Side-chain edits in an antibody Fv against a YcaO domain-containing protein

The target is a YcaO domain-containing protein from Chromatiaceae, possibly just one domain of it: MTSELLLHFEESLDAETREDLIARLADQLGVSAETHQSEKPHLMFLPTDPERSPPHRVLAAVREQGYHVRIVDL

The starting binder is an antibody Fv: VH: EVQLVQSGAEVKKPGSSVKVSCKASGGSFIESAFSWVRQAPGQGLEWMGVIIPVIDTANYAQKFQGRVTITADESTSTAYMELSSLRSEDTAVYYCARHNHMEEGKPYWGQGTLVTVSS VL: NFMLTQPHSVSESPGKTVTISCTRSSGRIAFFHVQWYQQRPGSAPTTVIYENDKRPSGVPDRFSGSIDSSSNSASLTISGLKTEDEADYYCQSHDIYKFIMVFGGGTKLTVL

Predicted structure:
Amino acid sequence: MTSELLLHFEESLDAETREDLIARLADQLGVSAETHQSEKPHLMFLPTDPERSPPHRVLAAVREQGYHVRIVDL
Amino acid sequence: EVQLVQSGAEVKKPGSSVKVSCKASGGSFIESAFSWVRQAPGQGLEWMGVIIPVIDTANYAQKFQGRVTITADESTSTAYMELSSLRSEDTAVYYCARHNHMEEGKPYWGQGTLVTVSS
Amino acid sequence: NFMLTQPHSVSESPGKTVTISCTRSSGRIAFFHVQWYQQRPGSAPTTVIYENDKRPSGVPDRFSGSIDSSSNSASLTISGLKTEDEADYYCQSHDIYKFIMVFGGGTKLTVL
């Protein structure tokens, strides 16, 4: 039941910051699955459980960390 | 102002391919996703696939997998859809649609491109 | 993948109110944005509702959208019906995890 959201940050994230943020958010959102990442500094794939952590909860969790984020959406 | 202008109508023979263009102006091309949607005569809207330029990734509806290729050219702000092995049932109006994932806003539609497949 | 189910047709008299439903077959409709498009014969679709309940500039406030989580459905409501509202209406949603988009089958609105 693990899925990935693609997030876009106004902030530029280096690899270490992105990895640390992913670890904190995955733990907070109840998902610990490994994920691939884009080399682009404003993008992040985040593993989620859609039932436990729906998109709006994911956004709230990222924003509580102080980031300006949106989901890459269709 | 966001605008999507598509290439002109085409008449094709069965077995050939068609490539339709969608020139975007206004807004940020790289921050948008571009879908291709077709409508056969008297039928509903049918999603074909999407290109997400920021990650250079396309995804296709299963029905069109293997026959459709959707691409984007950032330097010309143009999205493309190519459909191969054309059949008469591919006769339709083909639309591009744009969603800006970075800003709140409505989806925008191109004017449509009629593709007619006949012998 | 999921499907969006709409009634094939609805009709109502001028001045009355009509509601067009859009039911999502799997996944929670409230987790993903719903758009509504109006299409008149011979024309490209135009957006009348986006992000569940938002109206683009130029769309009359008699058009409204809503979500009902308990029935896993969205609704487009048109009050004060006018003859120019006669058109086909499509709902659309997506799965942002898989980057897929789905359209409802469309509803023909007749204003009698």

Numbering runs sequentially along each chain shown. Binder residues are labelled VH or VL, and all others belong to the target. Every structure here, like every gain, loss or tie, is a computed estimate rather than a measurement.

The site centres on two target strands, one carrying Ser3 to His8, the other Arg70 and Ile71, which leads into the tail of Val72, Asp73 and Leu74. Hydrophobic side chains from both binder chains surround Leu74. CDR-H2 reaches Lys40 and Leu43, CDR-H3 lies along Arg70, and the VL loops cover Leu5, Pro54 and Pro55. Each mutant is built on, and compared with, the best design so far, called the incumbent.

The first mutant is VH A33N in CDR-H1, where alanine only grazes Asp73 and Leu74. It is predicted to bind more tightly and becomes the incumbent. The asparagine hydrogen-bonds to the Asp73 backbone and rests against Leu74, suggesting that a compact polar side chain suits this spot. The pose also shifts, bringing VL Phe31 to Met1 and Ser3 while VH Val50 leaves Leu74 and VH Ile55 leaves Leu6.

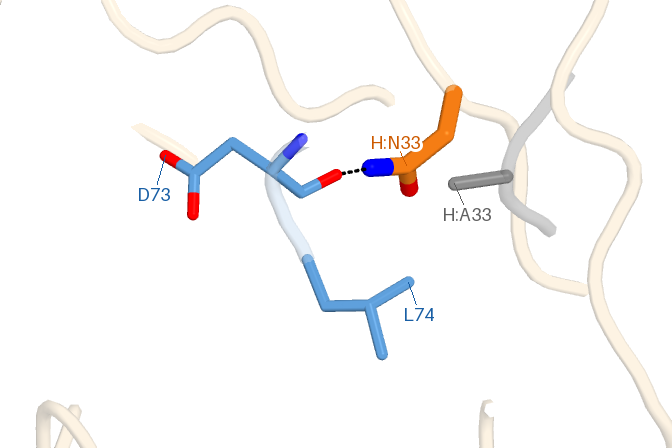
VH A33N beside Asp73 and Leu74, with the old side chain gray, the new one orange and target residues blue. Here and below, any dashes link polar atoms that lie close in one sampled model; only those that persist from model to model count as bonds in the text.

Next, VH T57I is paired with VL F99M. The CDR-H2 threonine hardly reaches Lys40, while the CDR-L3 phenylalanine sits against Leu6. The pair is predicted to impair binding severely, and no reliable pose emerges. Trading a rigid ring for a flexible chain may loosen the packing, but either edit could be responsible.

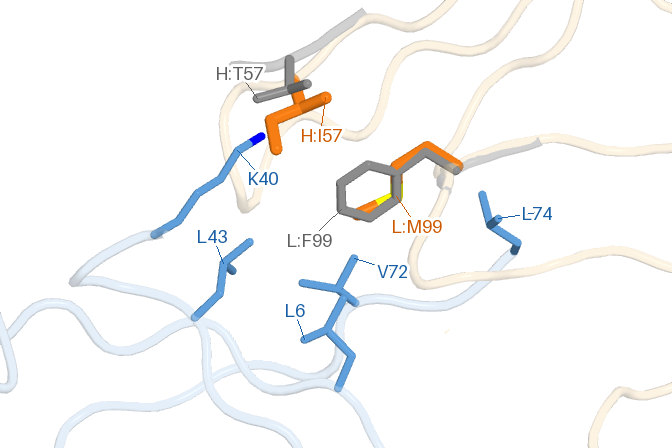
VL F99M and VH T57I, laid onto the earlier pose, with Leu6, Lys40, Leu43 and Leu74.

VH V54I enlarges a CDR-H2 valine that currently leans on Arg70. Predicted binding is essentially unchanged, so the incumbent stays. The isoleucine meets His8 instead, apparently an even exchange.

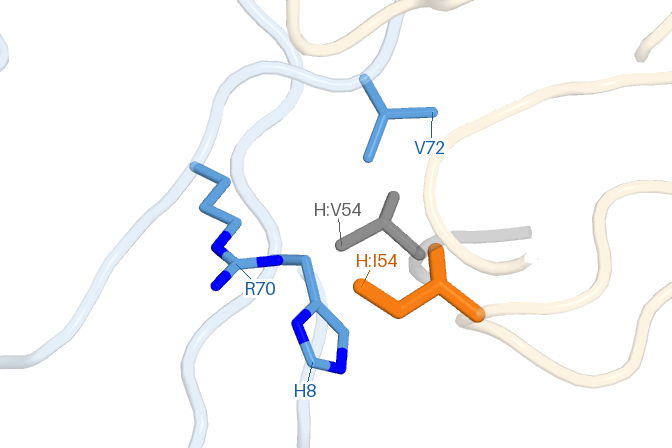
VH V54I with His8, Arg70 and Val72.

VL Y97L replaces a CDR-L3 tyrosine that hydrogen-bonds to Glu4 and lies against Glu4, His36 and Phe45. This mutant is predicted to bind more weakly. Leucine keeps His36 and Phe45 but loses Glu4, probably because it lacks both the reach and the hydroxyl needed to engage the acid.

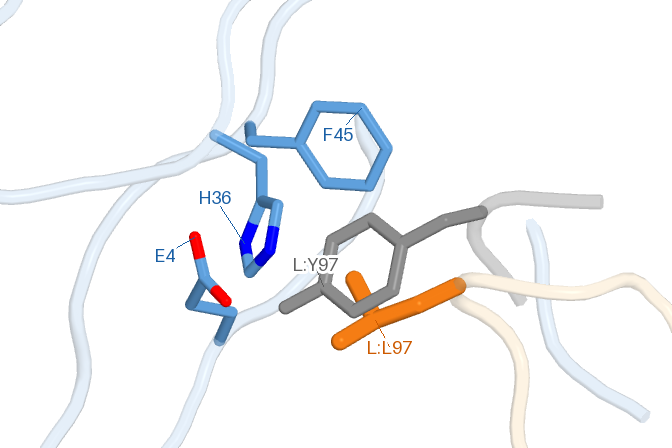
VL Y97L with Glu4, His36 and Phe45.

VL F31M and VL I96F change a CDR-L1 ring touching Met1 and Ser3 and a CDR-L3 isoleucine touching Leu6 and Leu74. Together they are expected to reduce affinity sharply. The resulting pose is too uncertain for contacts to explain the loss or assign it to one edit.

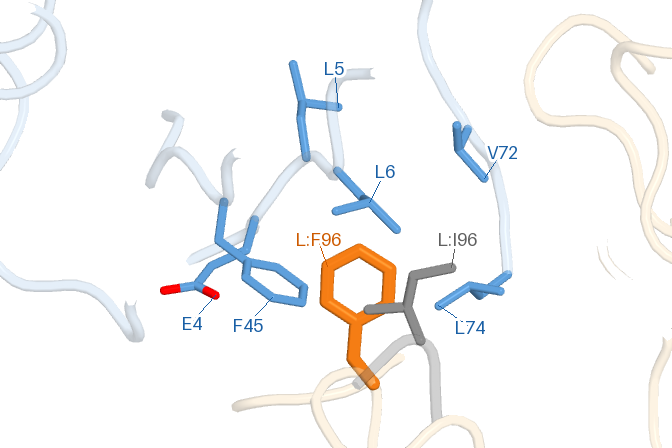
VL I96F with Leu5, Leu6, Phe45 and Leu74.

VH N33F with VL F31L replaces the asparagine bonded to the Asp73 backbone and, again, the ring beside Met1 and Ser3. The combination is predicted to weaken binding greatly. VH Phe33 covers Val72 to Leu74 without the hydrogen bond, and VL Leu31 only skims Pro50 and Pro55. The pose moves, taking VL Ile96 off Leu6 and Leu74. Crowding at the tail is a plausible cause, though the VL edit may contribute.

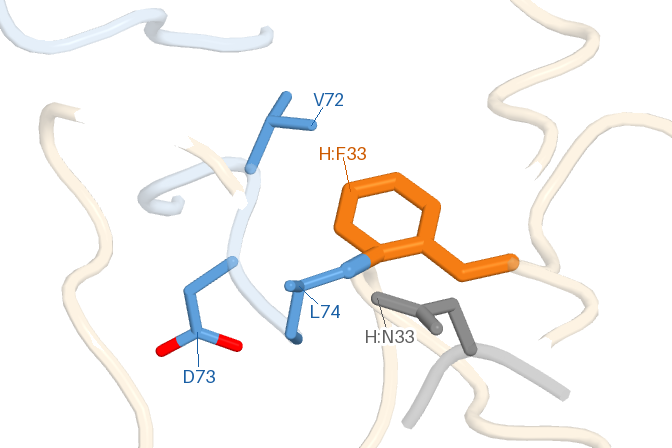
VH N33F with Val72, Asp73 and Leu74.

Another mutant combines VH I52L, at a CDR-H2 position in faint contact with Val72 and Leu74, and VL F99V, at the ring resting on Leu6. It is predicted to bind far more weakly and cannot be placed with confidence. Both mutants lacking VL Phe99 thus fare badly, which hints that the ring matters, although each carries a second edit.

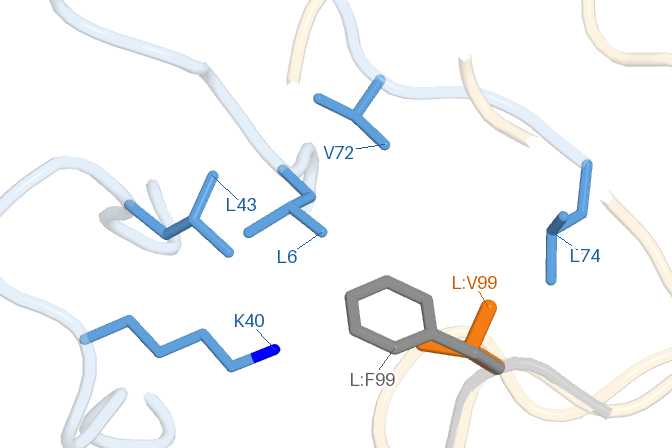
VL F99V, laid onto the earlier pose, with Leu6, Leu43, Val72 and Leu74.

VH E31N removes a CDR-H1 glutamate that lies against Arg70 and forms a salt bridge with it. The edit is predicted to boost binding greatly and joins VH A33N in the incumbent. The asparagine itself merely brushes His8, but the pose shifts: VH Val50 regains Leu74, VH Ile55 regains Leu6, and the VH Val54 backbone bonds to Lys40, while VL Phe31 leaves Met1 and Ser3. The salt bridge may have been holding the Fv in an orientation that seated CDR-H2 poorly.

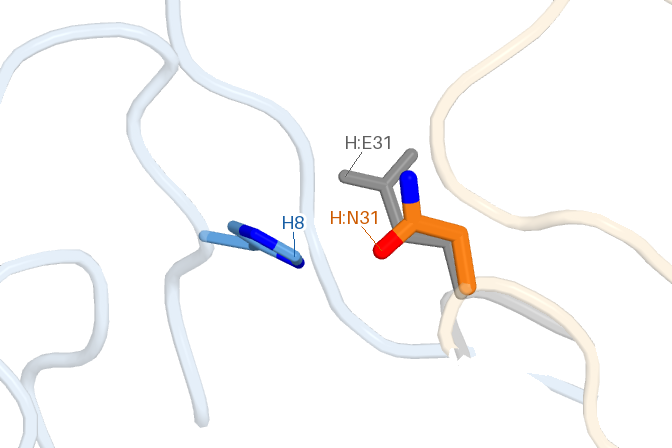
VH E31N near His8, with the old binder laid onto the new pose.

VH H99L and VL H94T replace histidines in CDR-H3 and CDR-L3 that both press on Asp73 and Leu74. The first hydrogen-bonds to Asp73, the second to the Leu74 backbone. The pair is predicted to strengthen binding, and both edits are carried forward. VH Leu99 still contacts both residues, while VL Thr94 now bonds to Asp73 and touches Leu74. VH Ile52 also closes on Leu74, and VH Val54 on Leu43. Removing the rings may let the tail settle more snugly while Asp73 keeps a polar partner, but the credit cannot be divided.

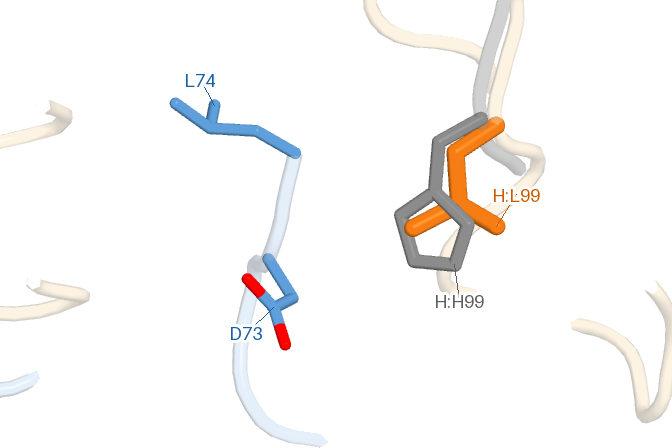
VH H99L with Asp73 and Leu74.

VH N33D turns the amide bonded to the Asp73 backbone into an acid. Expected affinity is about the same, and asparagine stays. The aspartate loses the bond and makes only glancing contact with the tail, so that bond seems dispensable in this incumbent.

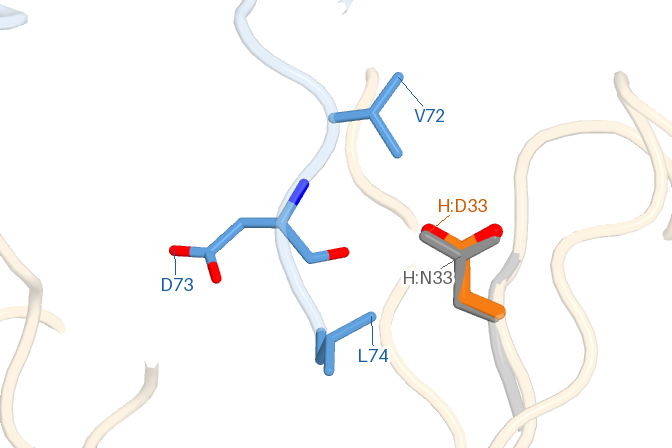
VH N33D with Val72, Asp73 and Leu74.

VH E104R reverses the charge of a CDR-H3 residue that scarcely contacts Arg70. It is predicted to diminish binding markedly. The arginine forms a salt bridge with Asp73, and in the altered pose VH Val54 and VH Ile55 leave Lys40, Leu43 and Leu6 for Arg70 and His8. As with VH Glu31, an attractive charge pair appears to come at the cost of CDR-H2 placement.

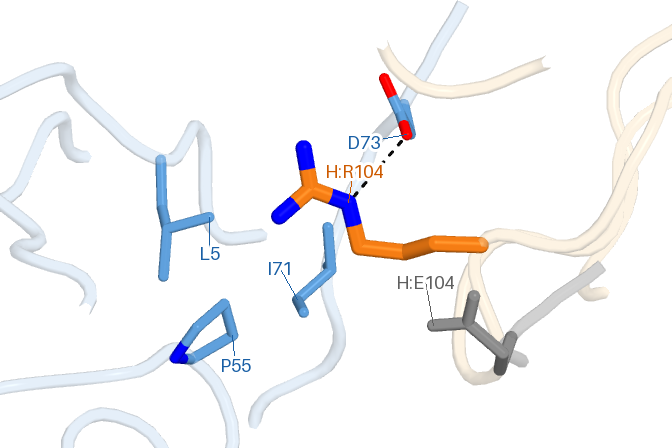
VH E104R with Leu5, Pro55, Ile71 and Asp73, the old binder laid onto the new pose.

VH H101Y edits a CDR-H3 histidine that hydrogen-bonds to target His8 and rests on it and Val72. The predicted effect is neutral, and the edit is not kept. Tyrosine reproduces these contacts and adds a bond from its backbone to Arg70, so either polar ring seems adequate.

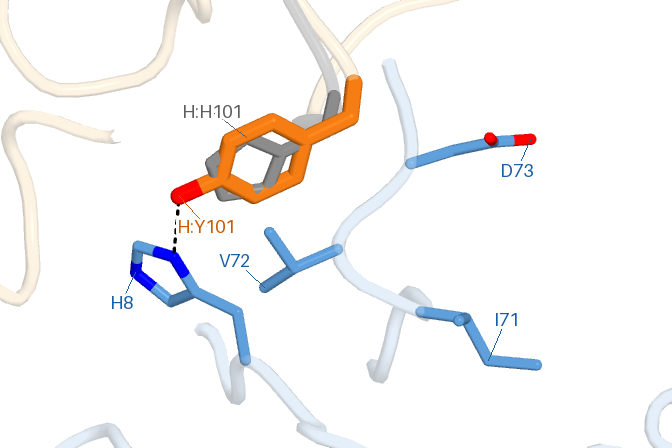
VH H101Y with His8, Ile71, Val72 and Asp73.

VH N33H comes with VL I100Q, changing the partner of the Asp73 backbone and a CDR-L3 isoleucine at the fringe of Leu74. This mutant is expected to reduce affinity. The histidine keeps the hydrogen bond and reaches Leu74, while the glutamine stays peripheral. However, VH Ile52 and VH Leu99 lose their hold on the tail. The larger ring may displace its neighbours, although an effect of the glutamine cannot be excluded.

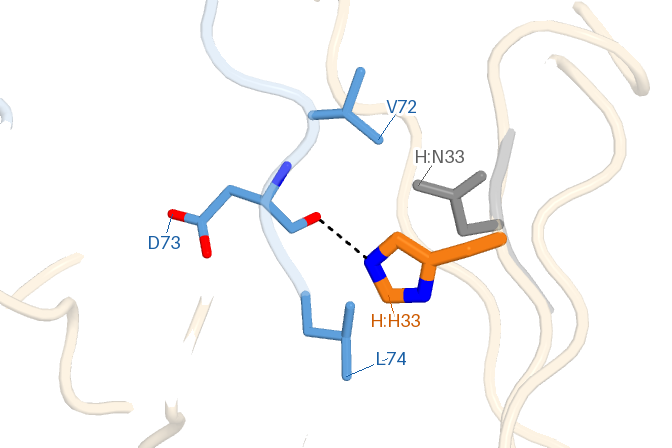
VH N33H with Val72, Asp73 and Leu74.

VL I96Y puts a ring where isoleucine now nestles among Leu5, Pro55, Ile71 and Asp73. The mutant is predicted to bind about as tightly as the incumbent, which stays. Tyrosine meets the same residues, and VL Phe31 picks up Pro50. This patch apparently accepts extra bulk without rewarding it.

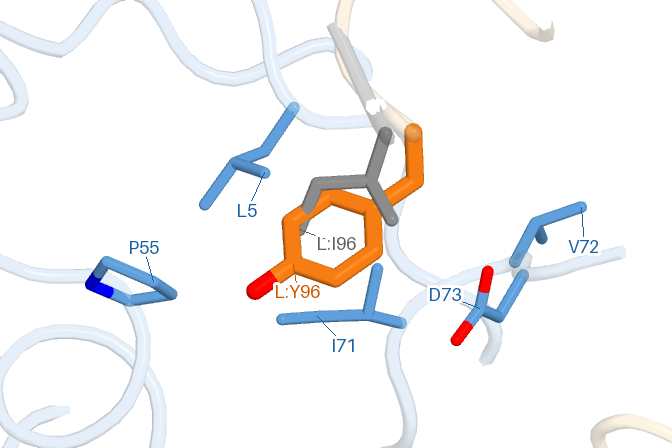
VL I96Y with Leu5, Pro55, Ile71 and Asp73.

VH E104Q neutralises the glutamate at the edge of Arg70. Predicted binding holds level, and the edit is dropped. Glutamine is just as marginal a contact, suggesting that the earlier penalty here comes from adding arginine more than from losing the acid.

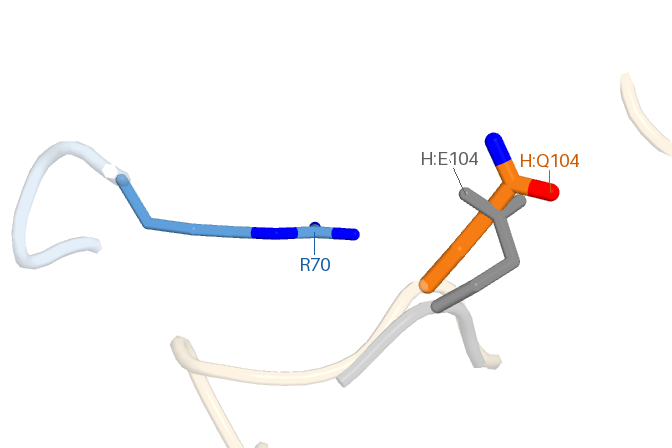
VH E104Q with Arg70.

VH N33S and VL F31Y shorten the residue bonded to the Asp73 backbone and add a hydroxyl to the ring now lying on Pro54 and Pro55. Little change in affinity is expected, and neither edit is kept. Serine retains the bond and touches Leu74, and tyrosine still covers both prolines, though VL Arg28 no longer packs against Glu51. Each replacement seems to preserve the chemistry its position uses.

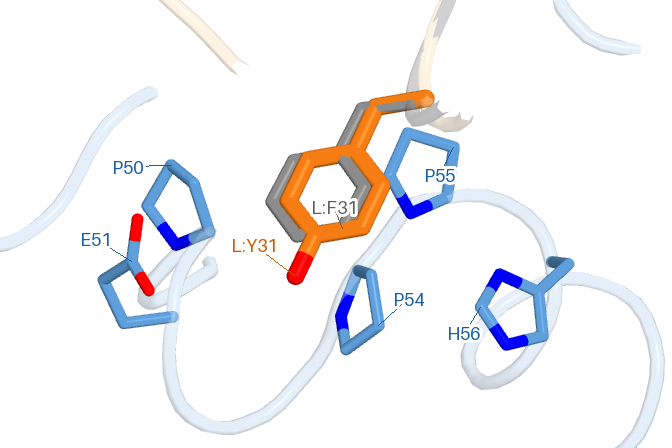
VL F31Y with Pro50, Glu51, Pro54 and Pro55.

VH V54I returns in a different setting, with the valine now touching Leu43 and bonding to Lys40 through its backbone. It is again predicted to leave binding much as it was, so valine remains. Isoleucine makes the same contacts, and its extra carbon presumably finds nothing useful to fill.

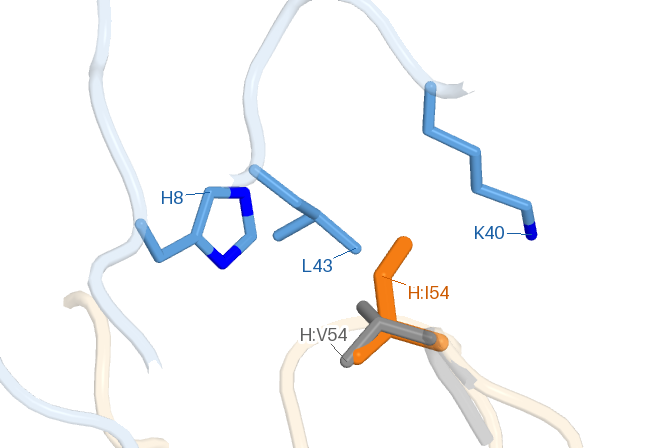
VH V54I with His8, Lys40 and Leu43.

VH I55L and VH L99N alter the CDR-H2 contact with Leu6 and the CDR-H3 contact with Asp73 and Leu74. The pair is predicted to make no appreciable difference to binding, and the incumbent stands. VH Leu55 keeps Leu6 and adds Phe45, VH Asn99 keeps only Leu74, and VH Asn33 gains Leu74. Small gains and losses may cancel, or both edits may be neutral.

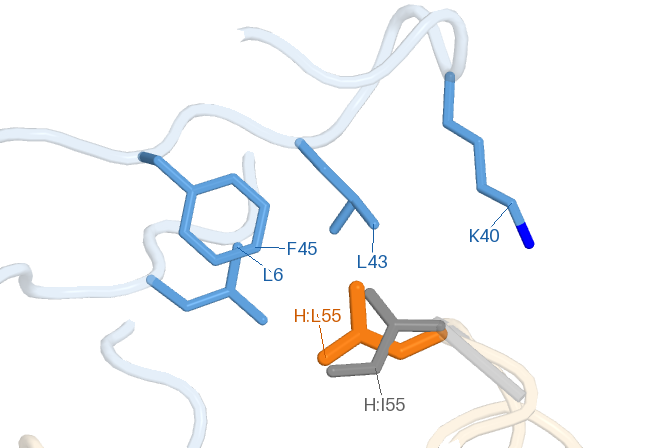
VH I55L with Leu6, Lys40, Leu43 and Phe45.

The best design overall carries VH E31N, VH A33N, VH H99L and VL H94T. It is predicted to bind far more tightly than the start, and its interface is modelled with confidence.

Its sequence is: VH: EVQLVQSGAEVKKPGSSVKVSCKASGGSFINSNFSWVRQAPGQGLEWMGVIIPVIDTANYAQKFQGRVTITADESTSTAYMELSSLRSEDTAVYYCARLNHMEEGKPYWGQGTLVTVSS VL: NFMLTQPHSVSESPGKTVTISCTRSSGRIAFFHVQWYQQRPGSAPTTVIYENDKRPSGVPDRFSGSIDSSSNSASLTISGLKTEDEADYYCQSTDIYKFIMVFGGGTKLTVL

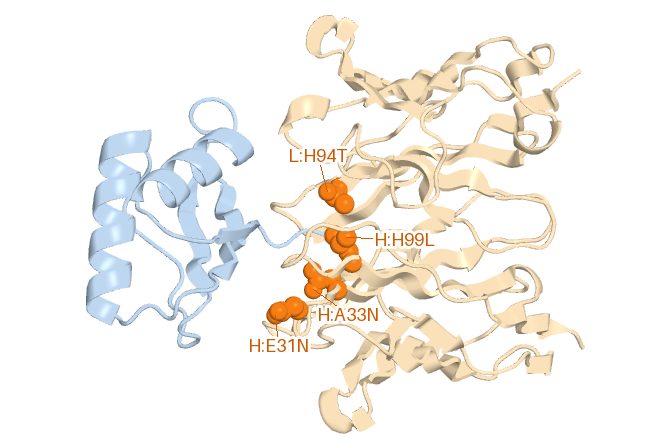
The whole final complex, with the target pale blue, the binder pale orange and side chains that differ from the start as orange spheres.

The predictions favor a binder that encloses the target's tail. Leu74 takes a largely hydrophobic surround from VH Val50, VH Ile52, VH Leu99, VL Phe99 and VL Met101, while Asp73 takes compact polar partners at VH 33 and VL 94. Leucine at VH 99 with threonine at VL 94 is preferred to a pair of histidines, though asparagine also appears acceptable at VH 99.

Around that centre, they favor aliphatic residues at VH 54 and VH 55 against Leu43 and Leu6, with the loop backbone bonded to Lys40, and a polar ring at VH 101 against His8. On the other chain, isoleucine or tyrosine suits VL 96, an aromatic ring at VL 31 suits the prolines, and tyrosine is preferred to leucine at VL 97 beside Glu4.

The predictions argue against glutamate at VH 31 and arginine at VH 104, whose salt bridges accompany a displaced CDR-H2. Less certainly, since the evidence comes from paired edits, they also disfavor rings at VH 33 and the loss of the rings at VL 31 and VL 99. A new contact on this target seems worth having only if the packing around Leu6 and Leu74 survives it.